Mutating an antibody Fv against a Crp-like helix-turn-helix domain

The target is a Crp-like helix-turn-helix domain protein from Hyphomicrobiales: MHIHERLARWLLMSHDRVDGDEIILTHDFIALMLGVRRPSITTGLHLLEGKKLVRSERGRITIRDRRGLEDFAGEAYGKPEEEYSQLFGPQN

The starting Fv, numbered sequentially along each chain, is: VH: EVKLQESGGGLVQPGGSLKLSCATSGFTFEDYNMYWVRQTPEKRLEWVAYIAIFEGKTYYPDTVKGRFTISRDNAKNTLYLQMSRLKSEDTAMYYCARLDLIMGLDYWGQGTTVTVSS VL: DIVLTQSPSSLSASLGDTITITCHASQNVDTLLSWYQQKPGNIPKLLIYKASRLHTGVPSRFSGSGSGTGFTLTISSLQPEDIATYYCQQHYGLSLTFGGGTKLEIK

The two are predicted to dock like this:
Amino acid sequence: MHIHERLARWLLMSHDRVDGDEIILTHDFIALMLGVRRPSITTGLHLLEGKKLVRSERGRITIRDRRGLEDFAGEAYGKPEEEYSQLFGPQN
Amino acid sequence: EVKLQESGGGLVQPGGSLKLSCATSGFTFEDYNMYWVRQTPEKRLEWVAYIAIFEGKTYYPDTVKGRFTISRDNAKNTLYLQMSRLKSEDTAMYYCARLDLIMGLDYWGQGTTVTVSS
Amino acid sequence: DIVLTQSPSSLSASLGDTITITCHASQNVDTLLSWYQQKPGNIPKLLIYKASRLHTGVPSRFSGSGSGTGFTLTISSLQPEDIATYYCQQHYGLSLTFGGGTKLEIK
Repeated sequence: MHIHERLARWLLMSHDRVDGDEIILTHDFIALMLGVRRPSITTGLHLLEGKKLVRSERGRITIRDRRGLEDFAGEAYGKPEEEYSQLFGPQN
Repeated sequence: EVKLQESGGGLVQPGGSLKLSCATSGFTFEDYNMYWVRQTPEKRLEWVAYIAIFEGKTYYPDTVKGRFTISRDNAKNTLYLQMSRLKSEDTAMYYCARLDLIMGLDYWGQGTTVTVSS
Repeated sequence: DIVLTQSPSSLSASLGDTITITCHASQNVDTLLSWYQQKPGNIPKLLIYKASRLHTGVPSRFSGSGSGTGFTLTISSLQPEDIATYYCQQHYGLSLTFGGGTKLEIK
């Protein structure tokens, strides 16, 4: 799974745990805790923002298109994800 | 249903080694940052190891740095803690717990006891 | 490391009482503070996250408040099942720390 798809999965997981669509965390904190370089988080969020899936601001990430983000997260979501989950579980 | 189950604890002499395992199920293990947290006989809770979801990043408090090693096997949905040069102050119940950056440690295992005694 | 100081270390209260437990952080943790309940013989269980948000299944008689360095857990209408030790915990950084715990007894 590519780093940007894993970032998208993490964003979806975080979205499930907040009220509304805003994730109040800084890029520095996210990079530190996920174990990646800060530029990689910034590049990944810019990619997702260019696809209009999220809005990235200082200390805030807003989920704009939940379904689009699920599709971008890739093979583990949607119809392919349902079939994969039935055979192996979410990420067995 | 999220499940975490530790194993590998026991009685060991000072200077000895143990390897703890944490078997997980009910969630996509590779997507979660993980901690080992211990509870001392005095009921104090303290972290002893952290592993991030993007591989290669591990961290330890100074009290165990150089003696403890956290690792994970995402294919087996299993977290590990290798402990060496054990001291009496390492006596505790050892928990694995998953980290959510918003909620904190949302699920804990049942724990495995490590007793370091002559 | 961010030190969390819980107060009181223990207390005894009557059924139906309202009690508060405080947690002071030695430096700012924003709202990345959670509360755990550990009943005798059991593992810690998440009660409150983000300082004030109830975890799924937690009764509404539990509430939390605070941000920055000062936080409180309030338990109203105390029930017998509330006998436990309560811990605050911060995850503002990698050095995850816990308060010393507050042991609650019902008299």

All structures and outcomes here are computed predictions, not assay results.

The first variant, VH F54Q + VL Y49F, is flagged for a possible very large loss of predicted affinity. In the baseline, the best design so far, VH Phe54 of CDR-H2 nestles against target Ile3, Arg6, Leu34 and Val36, while VL Tyr49 only grazes target Arg17. The variant has no reliable pose, but polar glutamine plausibly suits that largely hydrophobic patch poorly.

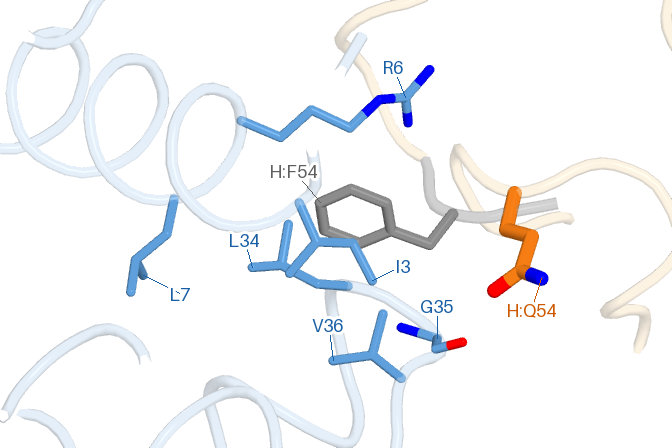
VH F54Q near target Ile3, Arg6, Leu34 and Val36, with the old side chain gray, the new one orange and target residues blue. Throughout, dashed lines are the polar contacts of just the one model drawn; the discussion ignores those that don't recur across predictions.

It would seem that VH E30S + VH Y50F leaves predicted affinity far lower. VH Glu30 bonds to target Arg6 through its backbone, which serine retains. VH Tyr50 rests on target Met33 and hydrogen-bonds to its backbone. With no dependable model of the variant, the missing tyrosine hydroxyl is only a suspect.

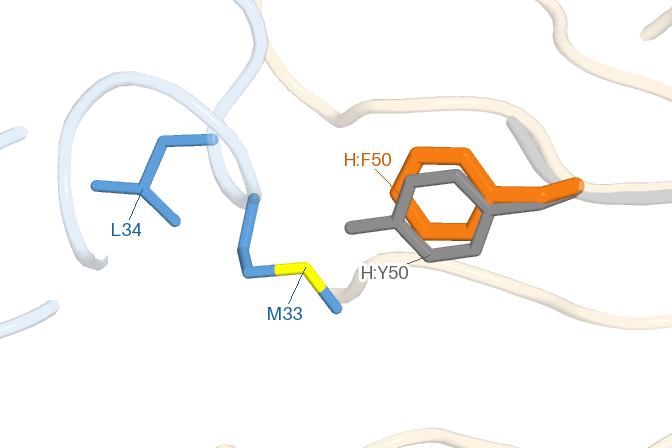
VH Y50F, laid onto the earlier pose, beside target Met33 and Leu34.

For VH F54L + VH D100E, the computed verdict is destabilizing for binding. Leucine offers the hydrophobic patch less surface than phenylalanine. Glutamate keeps the charge of VH Asp100, which forms a salt bridge from CDR-H3 to target Arg17, but lengthens its reach. No convincing pose emerges, so either change of shape may be responsible.

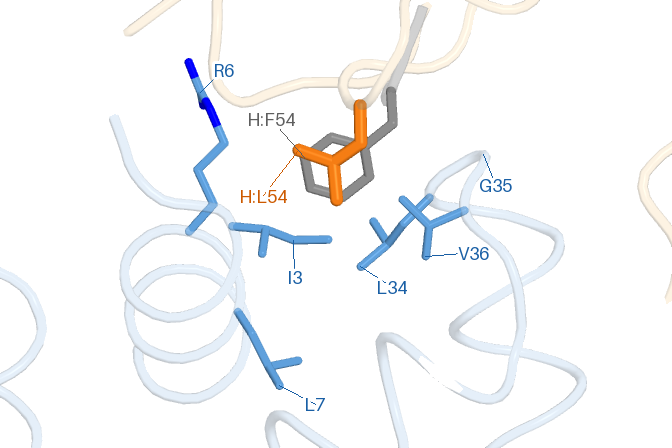
VH F54L among target Ile3, Arg6, Leu34 and Val36.

VL G93M + VL L94S is predicted to be unfavorable. In CDR-L3, VL Leu94 covers target Leu32 and Met33, whereas serine reaches only Met33, and the new VL Met93 scarcely meets the target. VH Leu101 also loses target Leu25. New contacts from VH Asn33 and VH Leu99 to target Met33 apparently do not compensate.

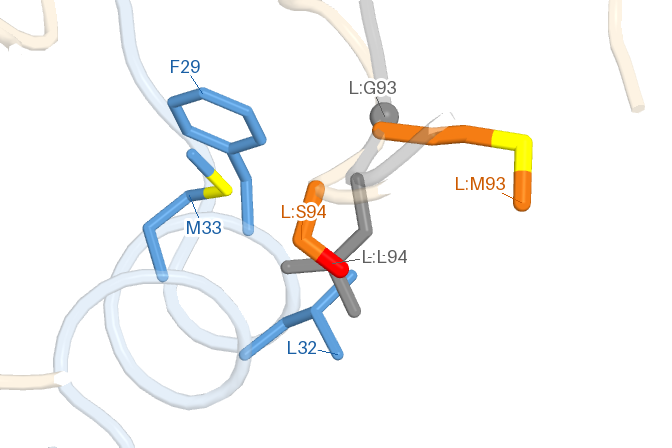
VL G93M + VL L94S near target Phe29, Leu32 and Met33.

Think of VH I53T + VL Y92F as roughly neutral for predicted binding. Threonine gives up the packing of VH Ile53 on target Leu34 but still hydrogen-bonds to target Arg6. VL residue 92 skims target Phe29 with or without its hydroxyl. Gains and losses elsewhere seem to cancel, and the baseline stays.

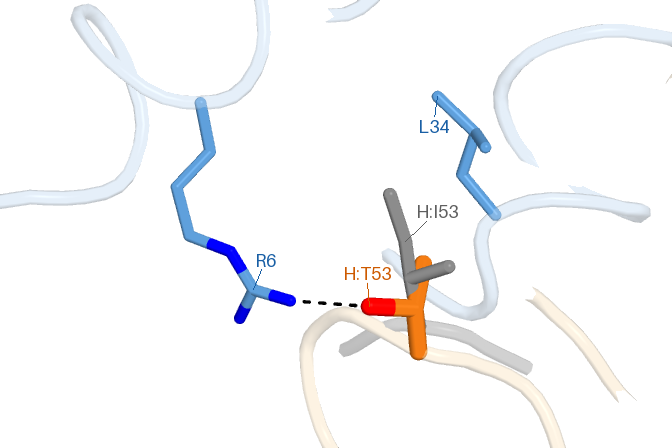
VH I53T beside target Arg6 and Leu34.

Following VH Y59F + VH L99D, the Fv is expected to bind far more weakly. VH Tyr59 has no steady target contact, and VH Leu99 just brushes target Met33. These contacts explain little and the new pose is uncertain, although placing a charge beside methionine could be costly.

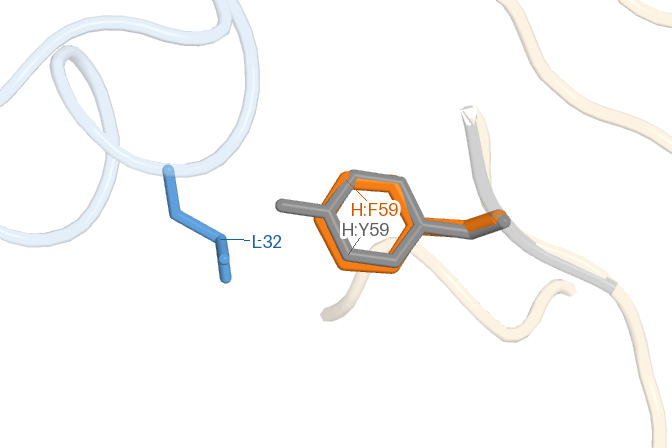
VH Y59F, laid onto the earlier pose, near target Leu32.

VH A52Y + VL L94I draws a flag for a possible loss of predicted affinity. VH Ala52 sits against target Leu34. Tyrosine adds contacts with target Gly35 and the Leu32 backbone, but the pose shifts and VH Phe54 loses its backbone bond to Leu34. Since VL Ile94 keeps the partners leucine had, crowding at VH position 52 is the likelier cause.

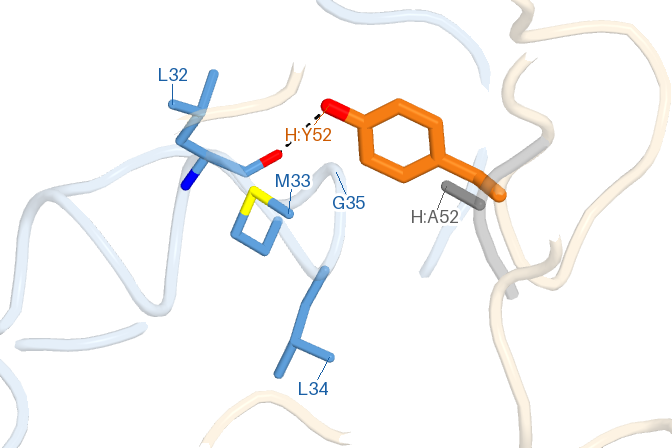
VH A52Y near target Leu32 to Gly35, with the old binder laid onto the new pose.

VH I53A + VL Y92R would seem to leave predicted affinity higher, and it becomes the baseline. Alanine drops the packing on target Leu34 but keeps the backbone bond to target Arg6. Next door, VH Phe54 gains target Leu7 and its own backbone bond to Arg6, and VH Glu55 meets target Val36. A smaller residue may let CDR-H2 settle closer, though VL Arg92, still at the fringe of target Phe29, could contribute.

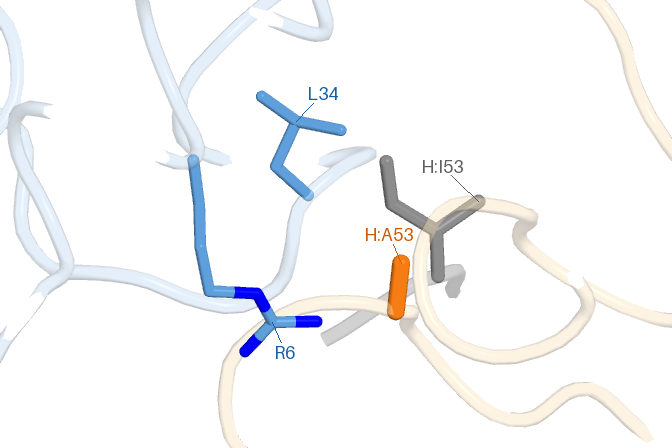
VH I53A beside target Arg6 and Leu34.

The computed verdict on VH M103E + VL G93Q is stabilizing, and both mutations are kept. VH Met103 merely lies against target Arg17, while glutamate preserves that packing and adds a salt bridge. VL Gln93 hardly touches target Phe29, and VL Arg53 gains a bond to the Arg17 backbone. Charge pairing is the most evident explanation, though it is not tested alone.

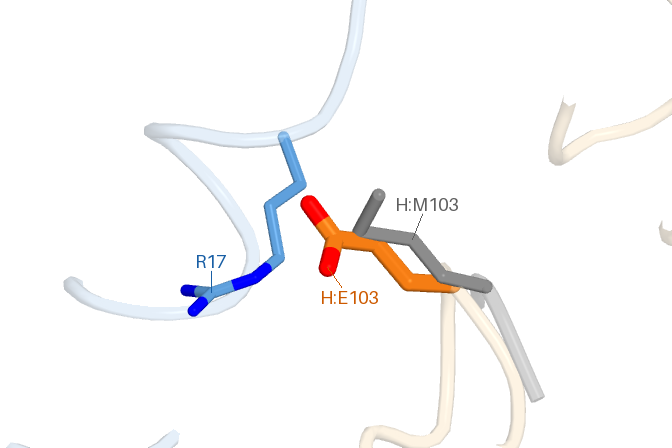
VH M103E beside target Arg17.

Against this target, VH N33P + VH L99F is modelled as favorable and is carried forward. Phenylalanine turns a glancing contact with target Met33 into real packing, which fits a preference for nonpolar surface where aspartate fared badly. Proline, in CDR-H1, makes little contact. VH Ala52 eases off target Leu34, while VH Ala53 and VH Glu55 gain backbone bonds to target Leu34 and Gly35, respectively.

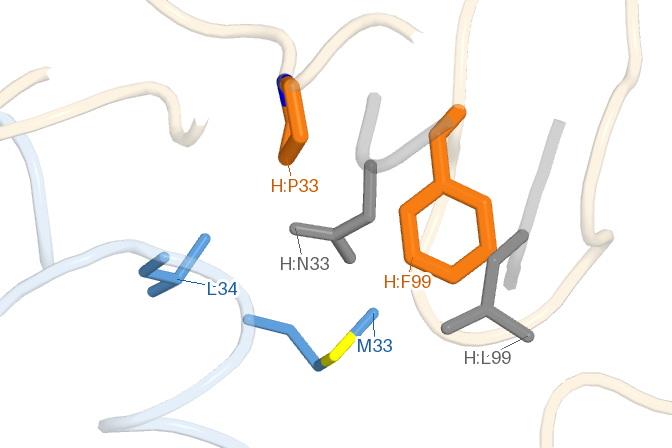
VH N33P + VH L99F near target Met33 and Leu34.

VH E55S + VH D100G amounts to a severe downgrade in predicted binding. Serine has less side chain than VH Glu55 to lay over target Gly35 and Val36. Glycine removes the salt bridge from VH Asp100 to target Arg17 and may loosen the loop. No trustworthy pose is available to separate these effects.

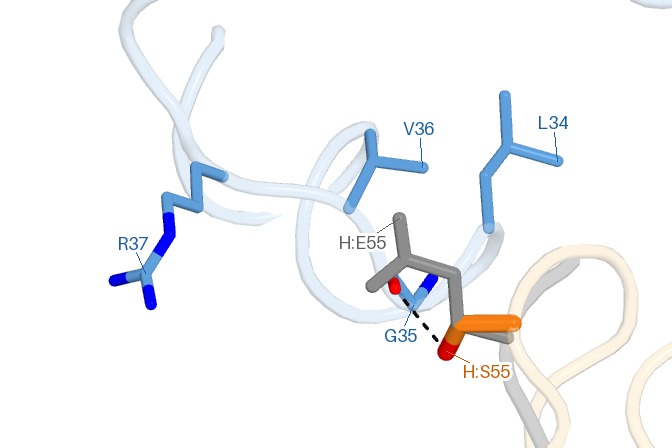
VH E55S near target Leu34, Gly35, Val36 and Arg37.

With VH F27N + VH A52S, the Fv is expected to bind about as strongly as before, and neither mutation is kept. VH residue 27 makes no lasting target contact in either form. Serine, like alanine, lightly touches target Met33, Leu34 and Gly35, and seems small enough to fit.

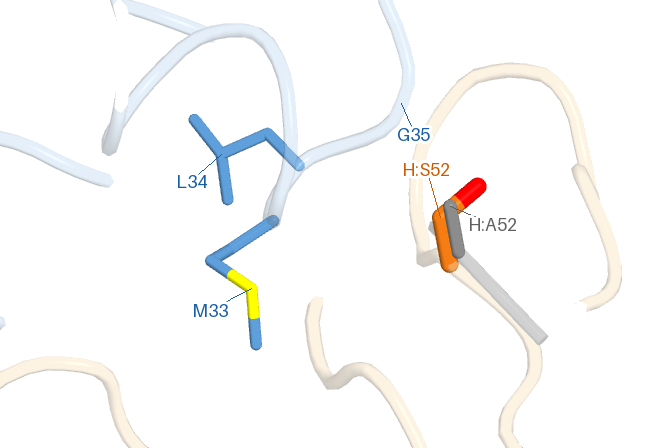
VH A52S beside target Met33, Leu34 and Gly35.

The flag on VH G26L + VH A52I is for a possible steep fall in predicted affinity. VH Gly26 has no stable target contact, though replacing glycine can strain a loop. Branched isoleucine may crowd target Met33 to Gly35, where VH Ala52 sits. Without a reliable pose, both remain inferences.

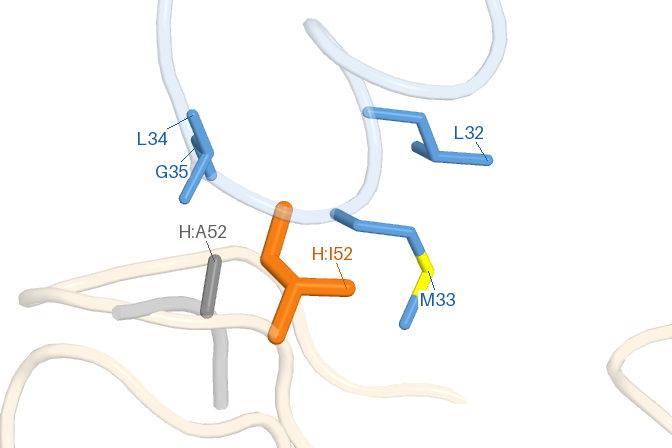
VH A52I near target Leu32 to Gly35.

It appears that VH A52R + VL R92I leaves predicted affinity much lower, with no settled pose. VL Arg92 has only a marginal contact with target Phe29 to lose. Arginine in place of VH Ala52 brings bulk and charge next to target Leu34, consistent with that position having little room.

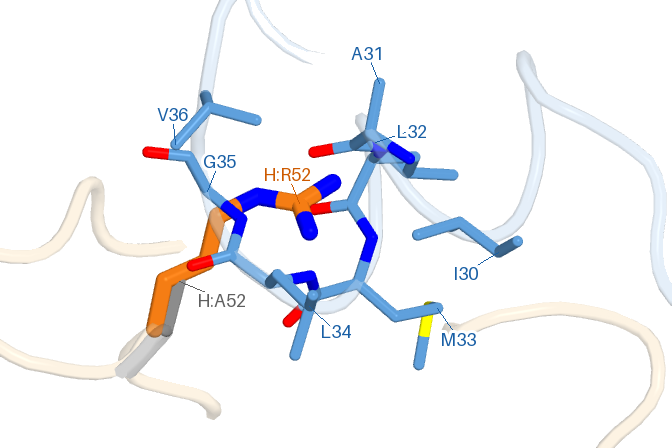
VH A52R, laid onto the earlier pose, near target Ile30 to Val36.

On VH A53S + VL R53K, the predicted verdict is stabilizing, making this the baseline. VH Ser53 keeps alanine's backbone bonds to target Arg6 and Leu34. In CDR-L2, VL Lys53 keeps the salt bridge to target Asp19 but gives up arginine's contacts with target Arg17 and Val18. The contacts do not account for the gain.

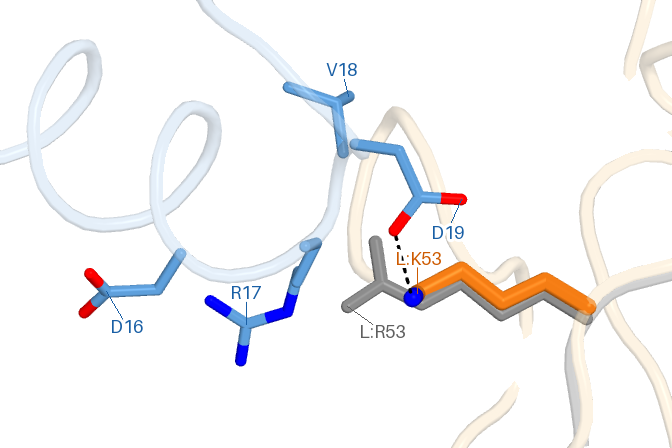
VL R53K near target Arg17, Val18 and Asp19.

VH D100A + VH L101V is computed to be strongly unfavorable. Alanine still touches target Arg17 but cannot form the salt bridge. Valine retains target Trp10, Leu25, Phe29 and Met33 but falls short of Ile30. The backbone bonds from VH Ser53 and VH Glu55 to target Leu34 and Gly35 also vanish, suggesting that CDR-H3 helps hold CDR-H2 in place.

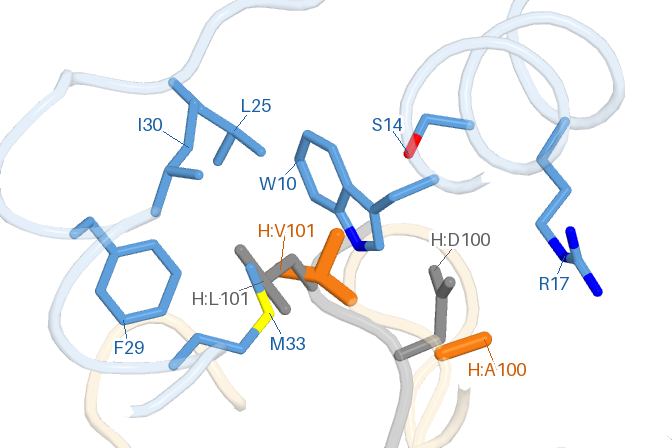
VH D100A + VH L101V near target Trp10, Arg17, Leu25, Phe29, Ile30 and Met33.

The best design is therefore the baseline reached with VH A53S + VL R53K. It carries VH N33P + I53S + L99F + M103E and VL R53K + Y92R + G93Q, and is predicted, with a confidently modelled interface, to bind far better than the start.

Its sequence is: VH: EVKLQESGGGLVQPGGSLKLSCATSGFTFEDYPMYWVRQTPEKRLEWVAYIASFEGKTYYPDTVKGRFTISRDNAKNTLYLQMSRLKSEDTAMYYCARFDLIEGLDYWGQGTTVTVSS VL: DIVLTQSPSSLSASLGDTITITCHASQNVDTLLSWYQQKPGNIPKLLIYKASKLHTGVPSRFSGSGSGTGFTLTISSLQPEDIATYYCQQHRQLSLTFGGGTKLEIK

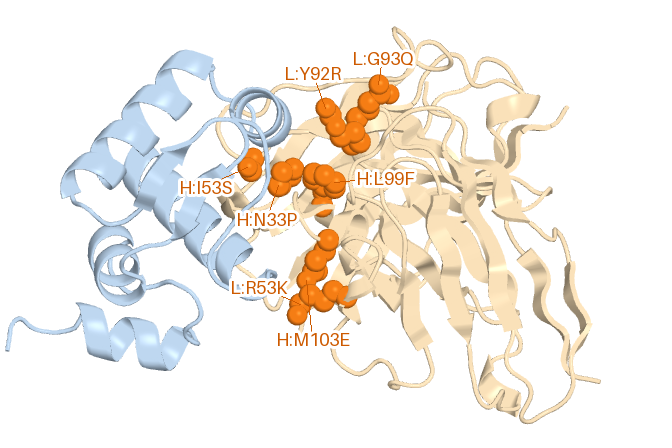
The final complex, with the target pale blue, the binder pale orange and side chains that differ from the start as orange spheres.

The predictions favor a binder that covers two hydrophobic patches. Phenylalanine at VH 54 fills the one around target Ile3, Leu7, Leu34 and Val36. Leucine at VH 101 fills the one formed by target Trp10, Leu25, Phe29, Ile30 and Met33, with VH Tyr50, VH Phe99 and VL Leu94 also enclosing Met33. Small residues at VH 52 and 53 appear to let the CDR-H2 backbone bond to target Arg6, Leu34 and Gly35. Target Arg17 is best met by acids, with aspartate at VH 100 and glutamate at VH 103, and target Asp19 by a positive charge at VL 53.

The predictions disfavor bulk at VH 52, an acid at VH 99, loss of the VH Tyr50 hydroxyl, and replacement of VH Phe54, VH Glu55, VH Asp100, VH Leu101 or VL Leu94. Because every variant pairs two mutations, these preferences are inferred, and they are firmest where several substitutions agree, as at VH 52, 54 and 100.